# Designing a minibinder against an efflux RND transporter periplasmic adaptor subunit

The site on this Acetobacteraceae protein, an efflux RND transporter periplasmic adaptor subunit, posed a problem of mixed chemistry. Its helices presented small and hydrophobic side chains among polar and charged ones, and the adjoining strand and loop added more charges. A binder had to cover the nonpolar surface while leaving the charged groups with partners or access to water.

Target sequence: MRMYSFVSALALALMPGTVLAQTARPVAPAGMTPATTAPVPQPDIPPTAEPDSTAVPAPSVQVTAPMSAQISASMSGQLEKFPLRDGDHFHKGDVLAEFRCGQQKATLAHAHAEYIKRRGLLDVQNKMKALGQWSVSDLRSAAADERAANADLEMASAVVAQCVIEAPFDGRVSNTMVHNYQYLSAGTPMLEILDDTSLELSMIVSSMELRHLQPGTSFKVHILETDAIYPATISRISGKVDPVSKTIKVYGKLTRPAPDLLPGMTGEAQFGQ

Starting minibinder, 71 residues: MSKELDLRGGVPPSERKEFINEMFSELFKLGALDLAAKFRQRGGIPIVRSEEDLEIAKEALRKVLEKRAKR

This is the structural model for those sequences.
């Protein structure tokens, strides 16, 4: 029979504004009957987890790169150059991607030729004015035509400028998502880049630790991947405590360059002394 | 390698728009359409990525300055 539980669950699911999330934990509590008796036995954890110690576990730290970007296609078209691969370094202004832009360049050439023509006609009118052989109407018309041609040139030039995507900062590639010669739609993600010289330490600490932490507080971090300890200082503390976990995000910066660190590395913070 | 190059030095602000158009035309004549477009987009301070582009920019500048000296 559809039990009360199903009917109640269906009613809750049908109620607008009722959090379907009550059903998001639909049978989290093991009923006593089928899987009630702890279907996963407690691991045989020795009491050595904290023998003779009241140590609080050190907060986990993650190395991040706050200056990072996902670079997407500026236009629809086929890639002609896509020179960088995962892990490659680049400098500001280096080519990240270049589209095949024959039509756009042809349009630019046309707009440039028209501009040169209208500029030349305006120059003739200026010479006639200098000789006293001018019409106000003819000069104004030539000037207007030159301005219009220059505006068209400017638009065509802007389109061609989109064909080459340049690096906005010095950095390295963390991921590539496309291949050279591929046809892309505008907005398609192409690669991710980051500045690996401006690393940040991200950690979550107990809100009780806030009493002892402020921007400028020194600490050390042990990074697992390098098995080394790095000195750091707190750079900022999140403006909001998570009311459920009673924790807060804290950010730190390394006090010395650490070229061996990469975003995504993890470790443990060592506060206090 | 990649370097911002300010090609507007010595040009009064009142003449910069015409200077940029003259530079664009010379870069165009040299076949450097991408450099010309970026030059205009960046207001006369292109990023030069190669020795070839640097030489093209210098040649365009030389021709513009020659024409201005004869005016």
């Amino acid at each position: 029979m559809r039990m009360y539980s199903f009917v109640s669950a269906l009613a809750l699911a049908l109620m607008p504004g009722t959090v379907l999330a009550q059903t998001a934990r639909p049978v989290a509590p093991a009923g006593m009957t089928p899987a009630t008796t702890a279907p996963v036995p407690q691991p045989d954890i020795p009491p050595t987890a904290e023998p003779d110690s009241t140590a609080v576990p050190a907060p986990s730290v993650q190395v991040t790169a706050p200056m990072s970007a996902q670079i997407s296609a500026s236009m629809s078209g086929q890639l002609e150059k896509f020179p960088l691969r995962d892990g490659d370094h680049f400098h500001k202004g280096d080519v990240l991607a270049e589209f095949r832009c024959g039509q756009q360049k042809a349009t630019l050439a046309h707009a440039h030729a028209e501009y040169i023509k209208r500029r030349g006609l305006l120059d003739v009118q200026n010479k006639m004015k200098a000789l006293g052989q001018w019409s106000v109407s003819d000069l104004r018309s030539a000037a207007a035509d030159e301005r219009a041609a220059n505006a068209d040139l400017e638009m065509a030039s802007a389109v061609v400028a989109q064909c080459v995507i340049e690096a906005p900062f010095d950095g390295r590639v963390s991921n590539t998502m496309v291949h050279n010669y591929q046809y892309l739609s505008a907005g398609t993600p192409m690669l991710e880049i980051l500045d690996d010289t401006s690393l940040e330490l991200s950690m979550i600490v107990s809100s009780m630790e806030l009493r002892h932490l402020q921007p400028g507080t020194s600490f050390k971090v042990h990074i697992l991947e390098t098995d080394a300890i790095y000195p750091a200082t707190i750079s900022r503390i999140s403006g909001k405590v998570d009311p459920v976990s009673k924790t807060i995000k804290v950010y730190g910066k390394l006090t010395r360059p650490a070229p061996d660190l990469l975003p995504g590395m993890t470790g443990e913070a060592q506060f206090g002394q | 390698m990649s370097k911002e190059l300010d090609l507007r030095g010595g040009v009064p602000p009142s003449e910069r728009k015409e200077f940029i158009n003259e530079m664009f035309s010379e870069l165009f004549k040299l076949g450097a359409l991408d450099l010309a477009a970026k030059f205009r987009q960046r207001g006369g301070i292109p990023i030069v990525r190669s020795e070839e582009d640097l030489e093209i920019a210098k040649e365009a500048l030389r021709k513009v300055l020659e024409k201005r000296a004869k005016r």

Nothing here was measured; all structures and effects on binding came from a prediction model.

In the starting model, the binder's first helix lay against target L108, A109, H112, Y115 and L153. Its second helix ran past target K105, V160, A161 and V164, while its strand and loop residues reached target G93, D94, V95 and E166. All replacements were in the binder, and each variant was built on the best design so far.

## 1. E18->R + R49->T

With E18->R + R49->T, predicted binding deteriorated relative to the starting design. Binder E18, in the first helix, had formed a salt bridge with target R119. Binder R49, in a loop, had lain against target G93, D94 and V95 and paired with E166. The variant could not be placed reliably on the target. Arginine at 18 would face a like charge, and threonine at 49 lacked the reach and charge to pair with a glutamate, so either could have been responsible. Neither was kept.

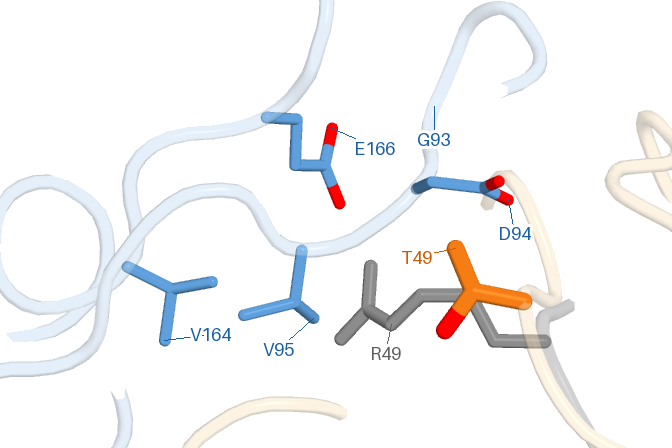
Binder R49->T near target G93, D94, V95 and E166, with the old side chain in gray, the new one in orange and target residues in blue. Throughout, dashed lines are the polar contacts of just the one model drawn; only those that persist from model to model count as bonds in the text.

## 2. S25->T + D34->V

In a word, the prediction for S25->T + D34->V was better. Threonine at 25, in the first helix, preserved serine's hydrogen bond to target H112. Binder D34, in the second helix, had paired with target K105 but also sat near the like charge of E98; valine gave up the salt bridge and rested against target V164. Nearby, binder A37 gained contact with target S157, while binder R40 and Q41 eased away from target E154 and A161.

Trading a mixed electrostatic setting for a hydrophobic contact plausibly helped, although the two replacements were not tested separately. Both were carried forward.

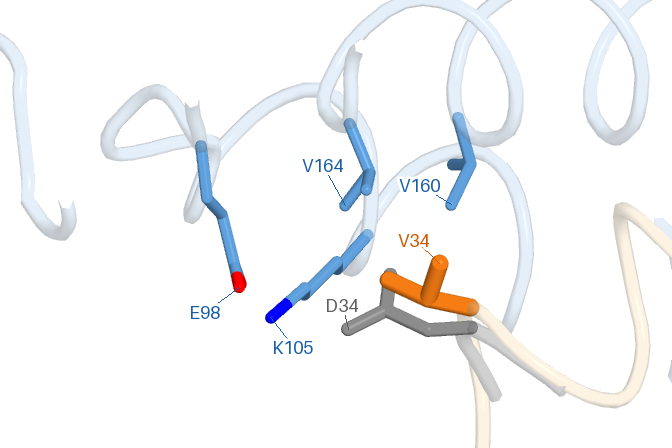
Binder D34->V beside target E98, K105, V160 and V164.

## 3. A37->P

After A37->P, predicted affinity for the target was greatly reduced. Binder A37 had fitted closely against target S157, V160 and A161, whereas the proline variant had no dependable binding geometry. Proline lacks the backbone NH that a helix uses for hydrogen bonding, so it probably distorted the second helix where it met the target. Alanine stayed.

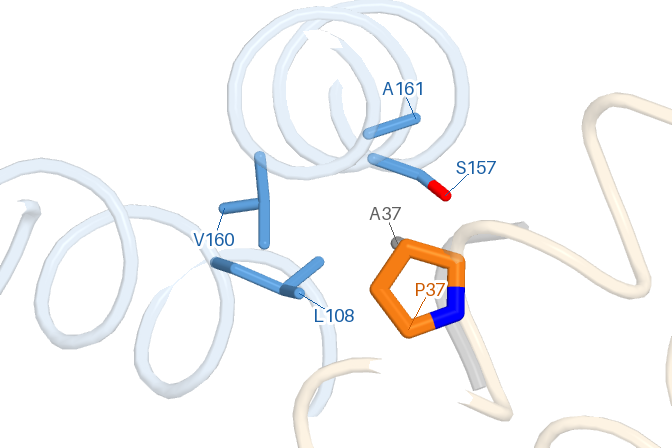
Binder A37->P with target L108, S157, V160 and A161.

## 4. F28->M

For the F28->M variant, the computed affinity improved. Phenylalanine, in the binder's first helix, had touched target A109 and H112; methionine kept H112 and reached L108 in place of A109. Binder T25 also settled against target H112, and binder R40 regained target E154. A flexible hydrophobic chain may have followed this surface more closely than a rigid ring. M28 joined the best design so far.

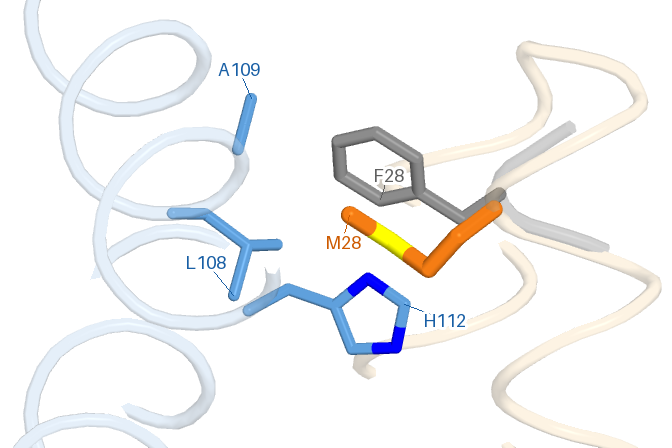
Binder F28->M next to target L108, A109 and H112.

## 5. R49->I

With R49->I, modelled binding came out much weaker than for the best design so far. The binder's arginine had lain along target V95 and E166 and formed a salt bridge with the latter. With isoleucine, the model found no convincing placement. Since this replacement came alone, it suggested that hydrophobicity was not enough here and that arginine's length, charge or both mattered. R49 was retained.

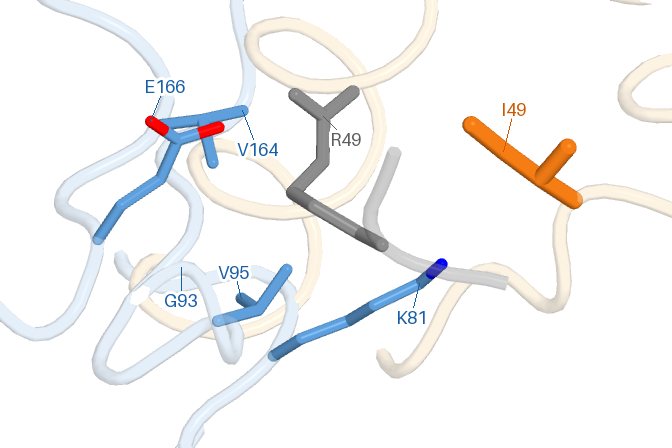
Binder R49->I, laid onto the earlier design's pose, with target K81, G93, V95, V164 and E166.

## 6. M28->K + V34->D

Under M28->K + V34->D, predicted binding deteriorated sharply. Binder M28 had covered target L108 and H112, and binder V34 had touched target V164; the variant's position on the target was uncertain. Both replacements put charges where nonpolar contacts had been, and aspartate could also have restored the repulsion from target E98. Their shares of the loss were unknown, and both were discarded.

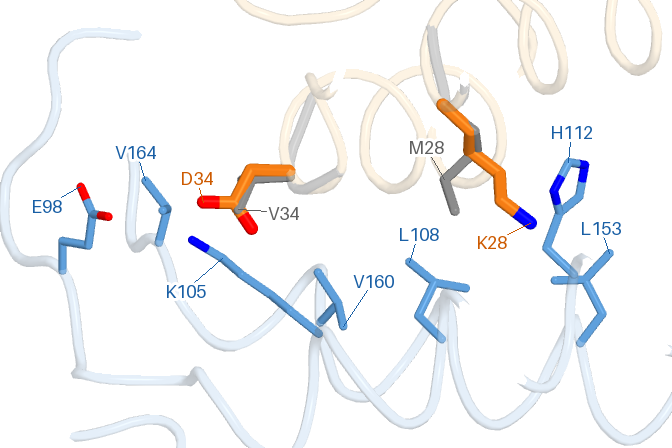
Binder M28->K + V34->D, laid onto the earlier design's pose, among target E98, K105, L108, H112, V160 and V164.

## 7. T25->Y + A37->I

T25->Y + A37->I was best summed up as far worse in the prediction. Binder T25 had nestled against target H112, and binder A37 against target S157, V160 and A161. No trustworthy complex emerged with the larger side chains. Crowding at either position was a reasonable explanation, and isoleucine's branching also suits a helix less well than alanine does. The smaller residues remained.

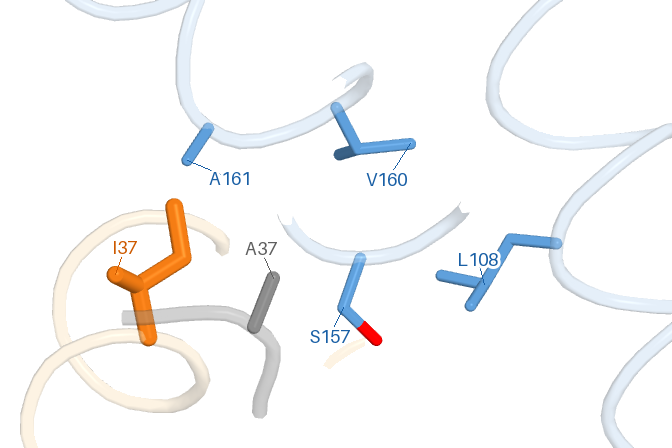
Binder A37->I facing target L108, S157, V160 and A161.

## 8. E18->D

Following E18->D, expected affinity was essentially unchanged. By this stage binder E18 no longer held a steady contact with the target, and the shorter aspartate made none either. Elsewhere, binder R49 lost its contact and salt bridge with target E166 at no evident cost, so that pairing alone probably did not explain arginine's value. The replacement was not adopted.

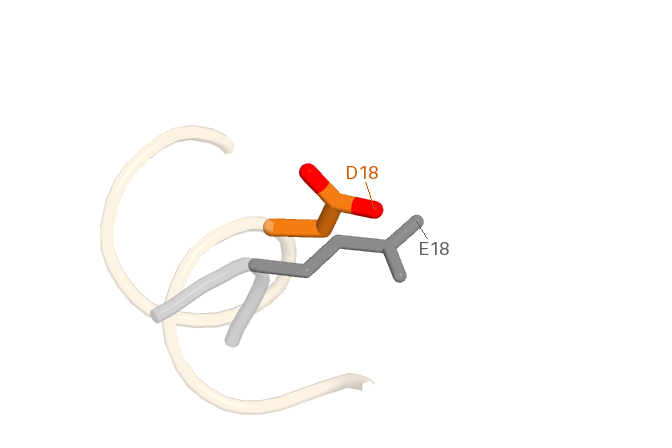
Binder E18->D, with no target residue close enough to be drawn.

## 9. L33->A

For the L33->A variant, computed affinity held about steady. Both leucine and alanine, in the binder's second helix, touched target K105, and binder F24 gained contact with target L108. Leucine's extra bulk appeared dispensable, perhaps because the new contact compensated for it. With no clear gain, L33 stayed.

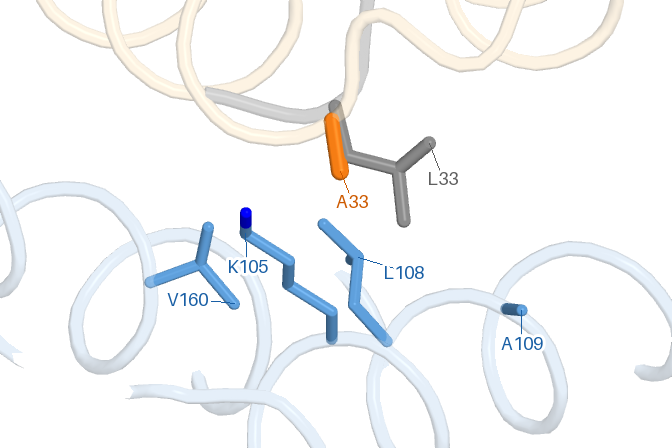
Binder L33->A near target K105, L108, A109 and V160.

## 10. V34->F + R49->E

With V34->F + R49->E, predicted binding came out far weaker than for the best design so far. Binder V34 had met target V164, and binder R49 had met target V95 and E166; the variant could not be docked with any certainty. Glutamate at 49 would be expected to repel E166, while phenylalanine may have been too large for valine's space. The earlier loss with R49->I made position 49 a likely contributor, without clearing position 34. Neither replacement was kept.

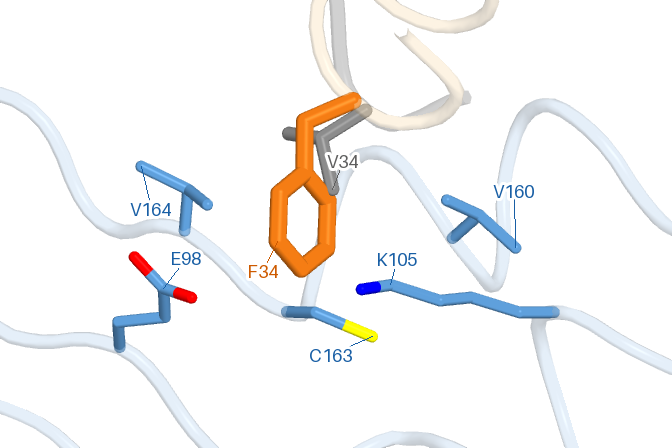
Binder V34->F with target E98, K105, V160, C163 and V164.

## 11. M28->S + K38->M

On making M28->S + K38->M, modelled binding deteriorated markedly. Binder K38, in the second helix, had hydrogen-bonded to the backbone of target A161 and V164 and lain against both, as well as E166. The variant had no reliable placement. Methionine offered similar length but no amino group to donate those bonds, and serine at 28 was probably too short to cover target L108 and H112. Both were dropped.

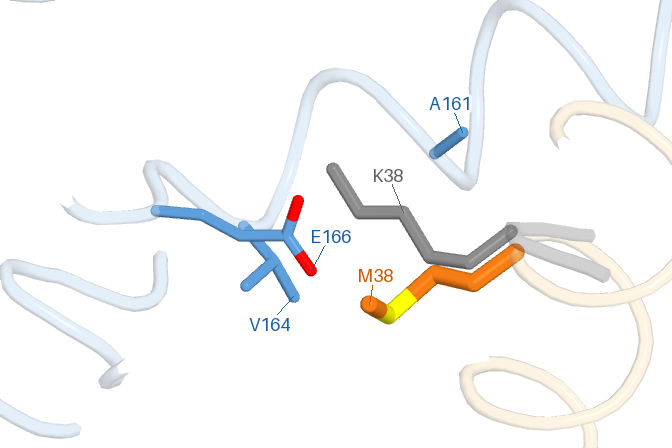
Binder K38->M beside target A161, V164 and E166.

## 12. V34->L + Q41->L

The one-word prediction for V34->L + Q41->L was worse. Leucine at 34 added target V160 to the existing V164 contact. Binder Q41, in the second helix, had only grazed target A161, whereas leucine rested on S157 and A158.

These gains came with shifts elsewhere. Binder A37 lost target A161, binder R49 lost packing against target E166, and binder K38 lost its hydrogen bond to the target V164 backbone, though it gained a salt bridge with E166. The added bulk may have nudged the helix out of its close fit. The variant was set aside.

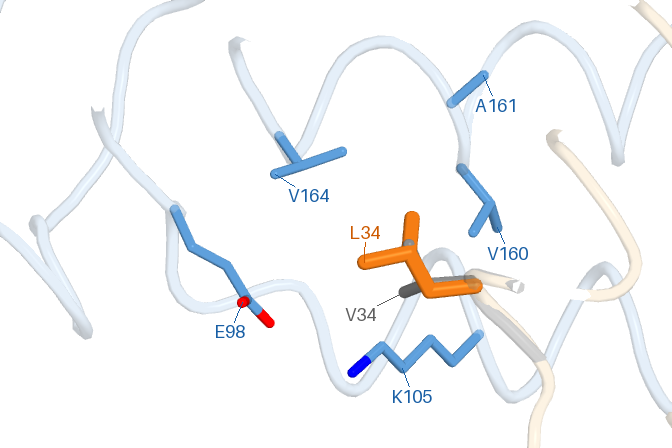
Binder V34->L among target E98, K105, V160, A161 and V164.

## 13. M28->E + K38->A

After M28->E + K38->A, predicted affinity was heavily reduced, and the binding geometry was again unresolved. Glutamate put a charge where binder M28 had covered target L108 and H112. Alanine removed the side chain through which binder K38 had reached the backbone of target A161 and V164. Either could explain the loss, and because K38 was only ever replaced together with M28, its importance remained an inference. Neither was carried forward.

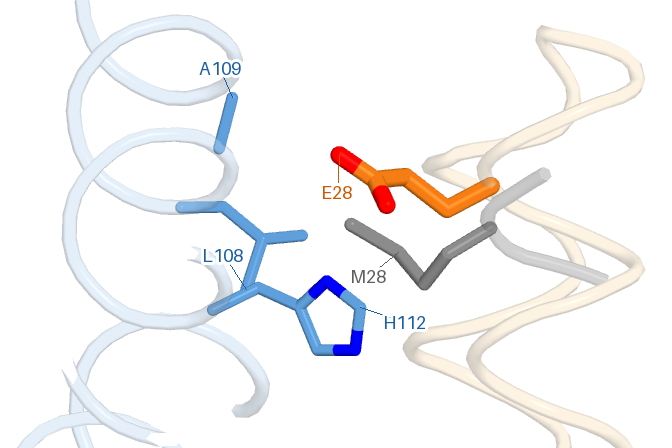
Binder M28->E against target L108, A109 and H112.

## 14. G10->H + P46->L

For the G10->H + P46->L variant, the computed affinity improved greatly. Neither binder position 10, in a loop, nor 46, in the second strand, made steady contact with the target before or after. Elsewhere, binder K38 gained a salt bridge with target E166, and binder R49 gained a hydrogen bond to the backbone of target G93.

The contacts did not show how the replacements produced this gain. Glycine and proline both have unusual backbone preferences, so replacing them may have adjusted the binder's fold. Both were kept, with neither credited alone.

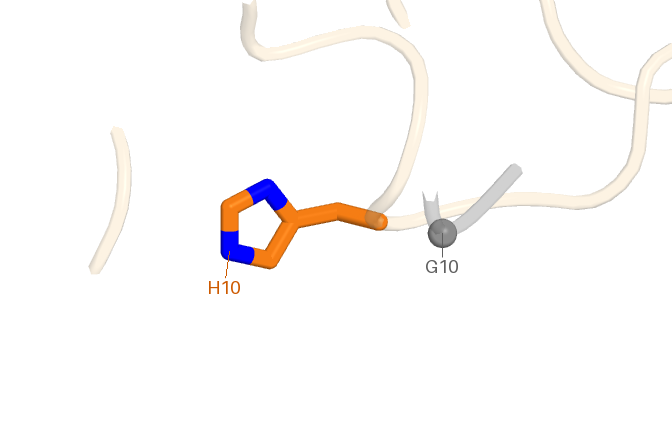
Binder G10->H, with no target residue near enough to be drawn.

## The final design

The overall best design carried G10->H + S25->T + F28->M + D34->V + P46->L. It was predicted to bind far better than the start, with a confidently modelled interface.

Final sequence: MSKELDLRGHVPPSERKEFINEMFTELMKLGALVLAAKFRQRGGILIVRSEEDLEIAKEALRKVLEKRAKR

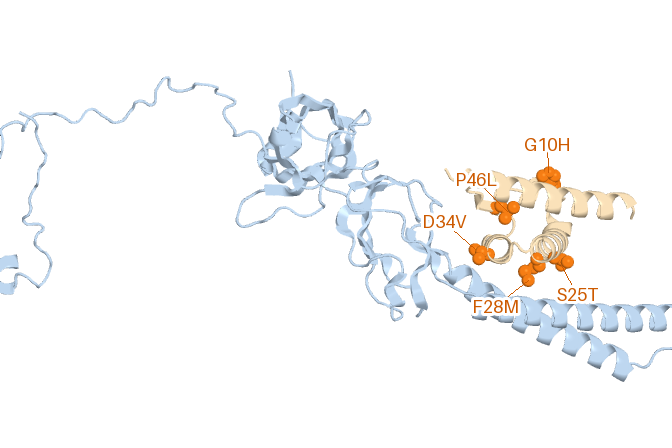
The whole final complex, with the target in pale blue, the binder in pale orange and side chains that differ from the start as orange spheres.

## What this target wants from a binder

On the binder's first helix, the predictions favored flexible, hydrophobic methionine at 28 over target L108 and H112. It was supported by F24 against target H112, L153 and S157, and by a small hydrogen-bonding residue at 25 beside H112. On the second helix, they favored compact side chains: valine at 34 against target V164 and alanine at 37 against target S157, V160 and A161.

Around these contacts, they favored long, positively charged residues. Binder K38 and R49 engaged the target backbone and joined binder R42 in pairing with target E166, while binder R40 paired with target E154. Binder positions 18 and 33 tolerated the shorter side chains tried, and the pair at 10 and 46 suggested that residues away from the interface deserve attention too.

The clearest things to avoid were proline at 37 and isoleucine in place of R49. With less certainty, since the evidence came from paired replacements, the predictions also disfavored polar or charged residues at 28, acidic residues at 34 or 49, loss of lysine at 38, and extra bulk at 25, 34, 37 or 41.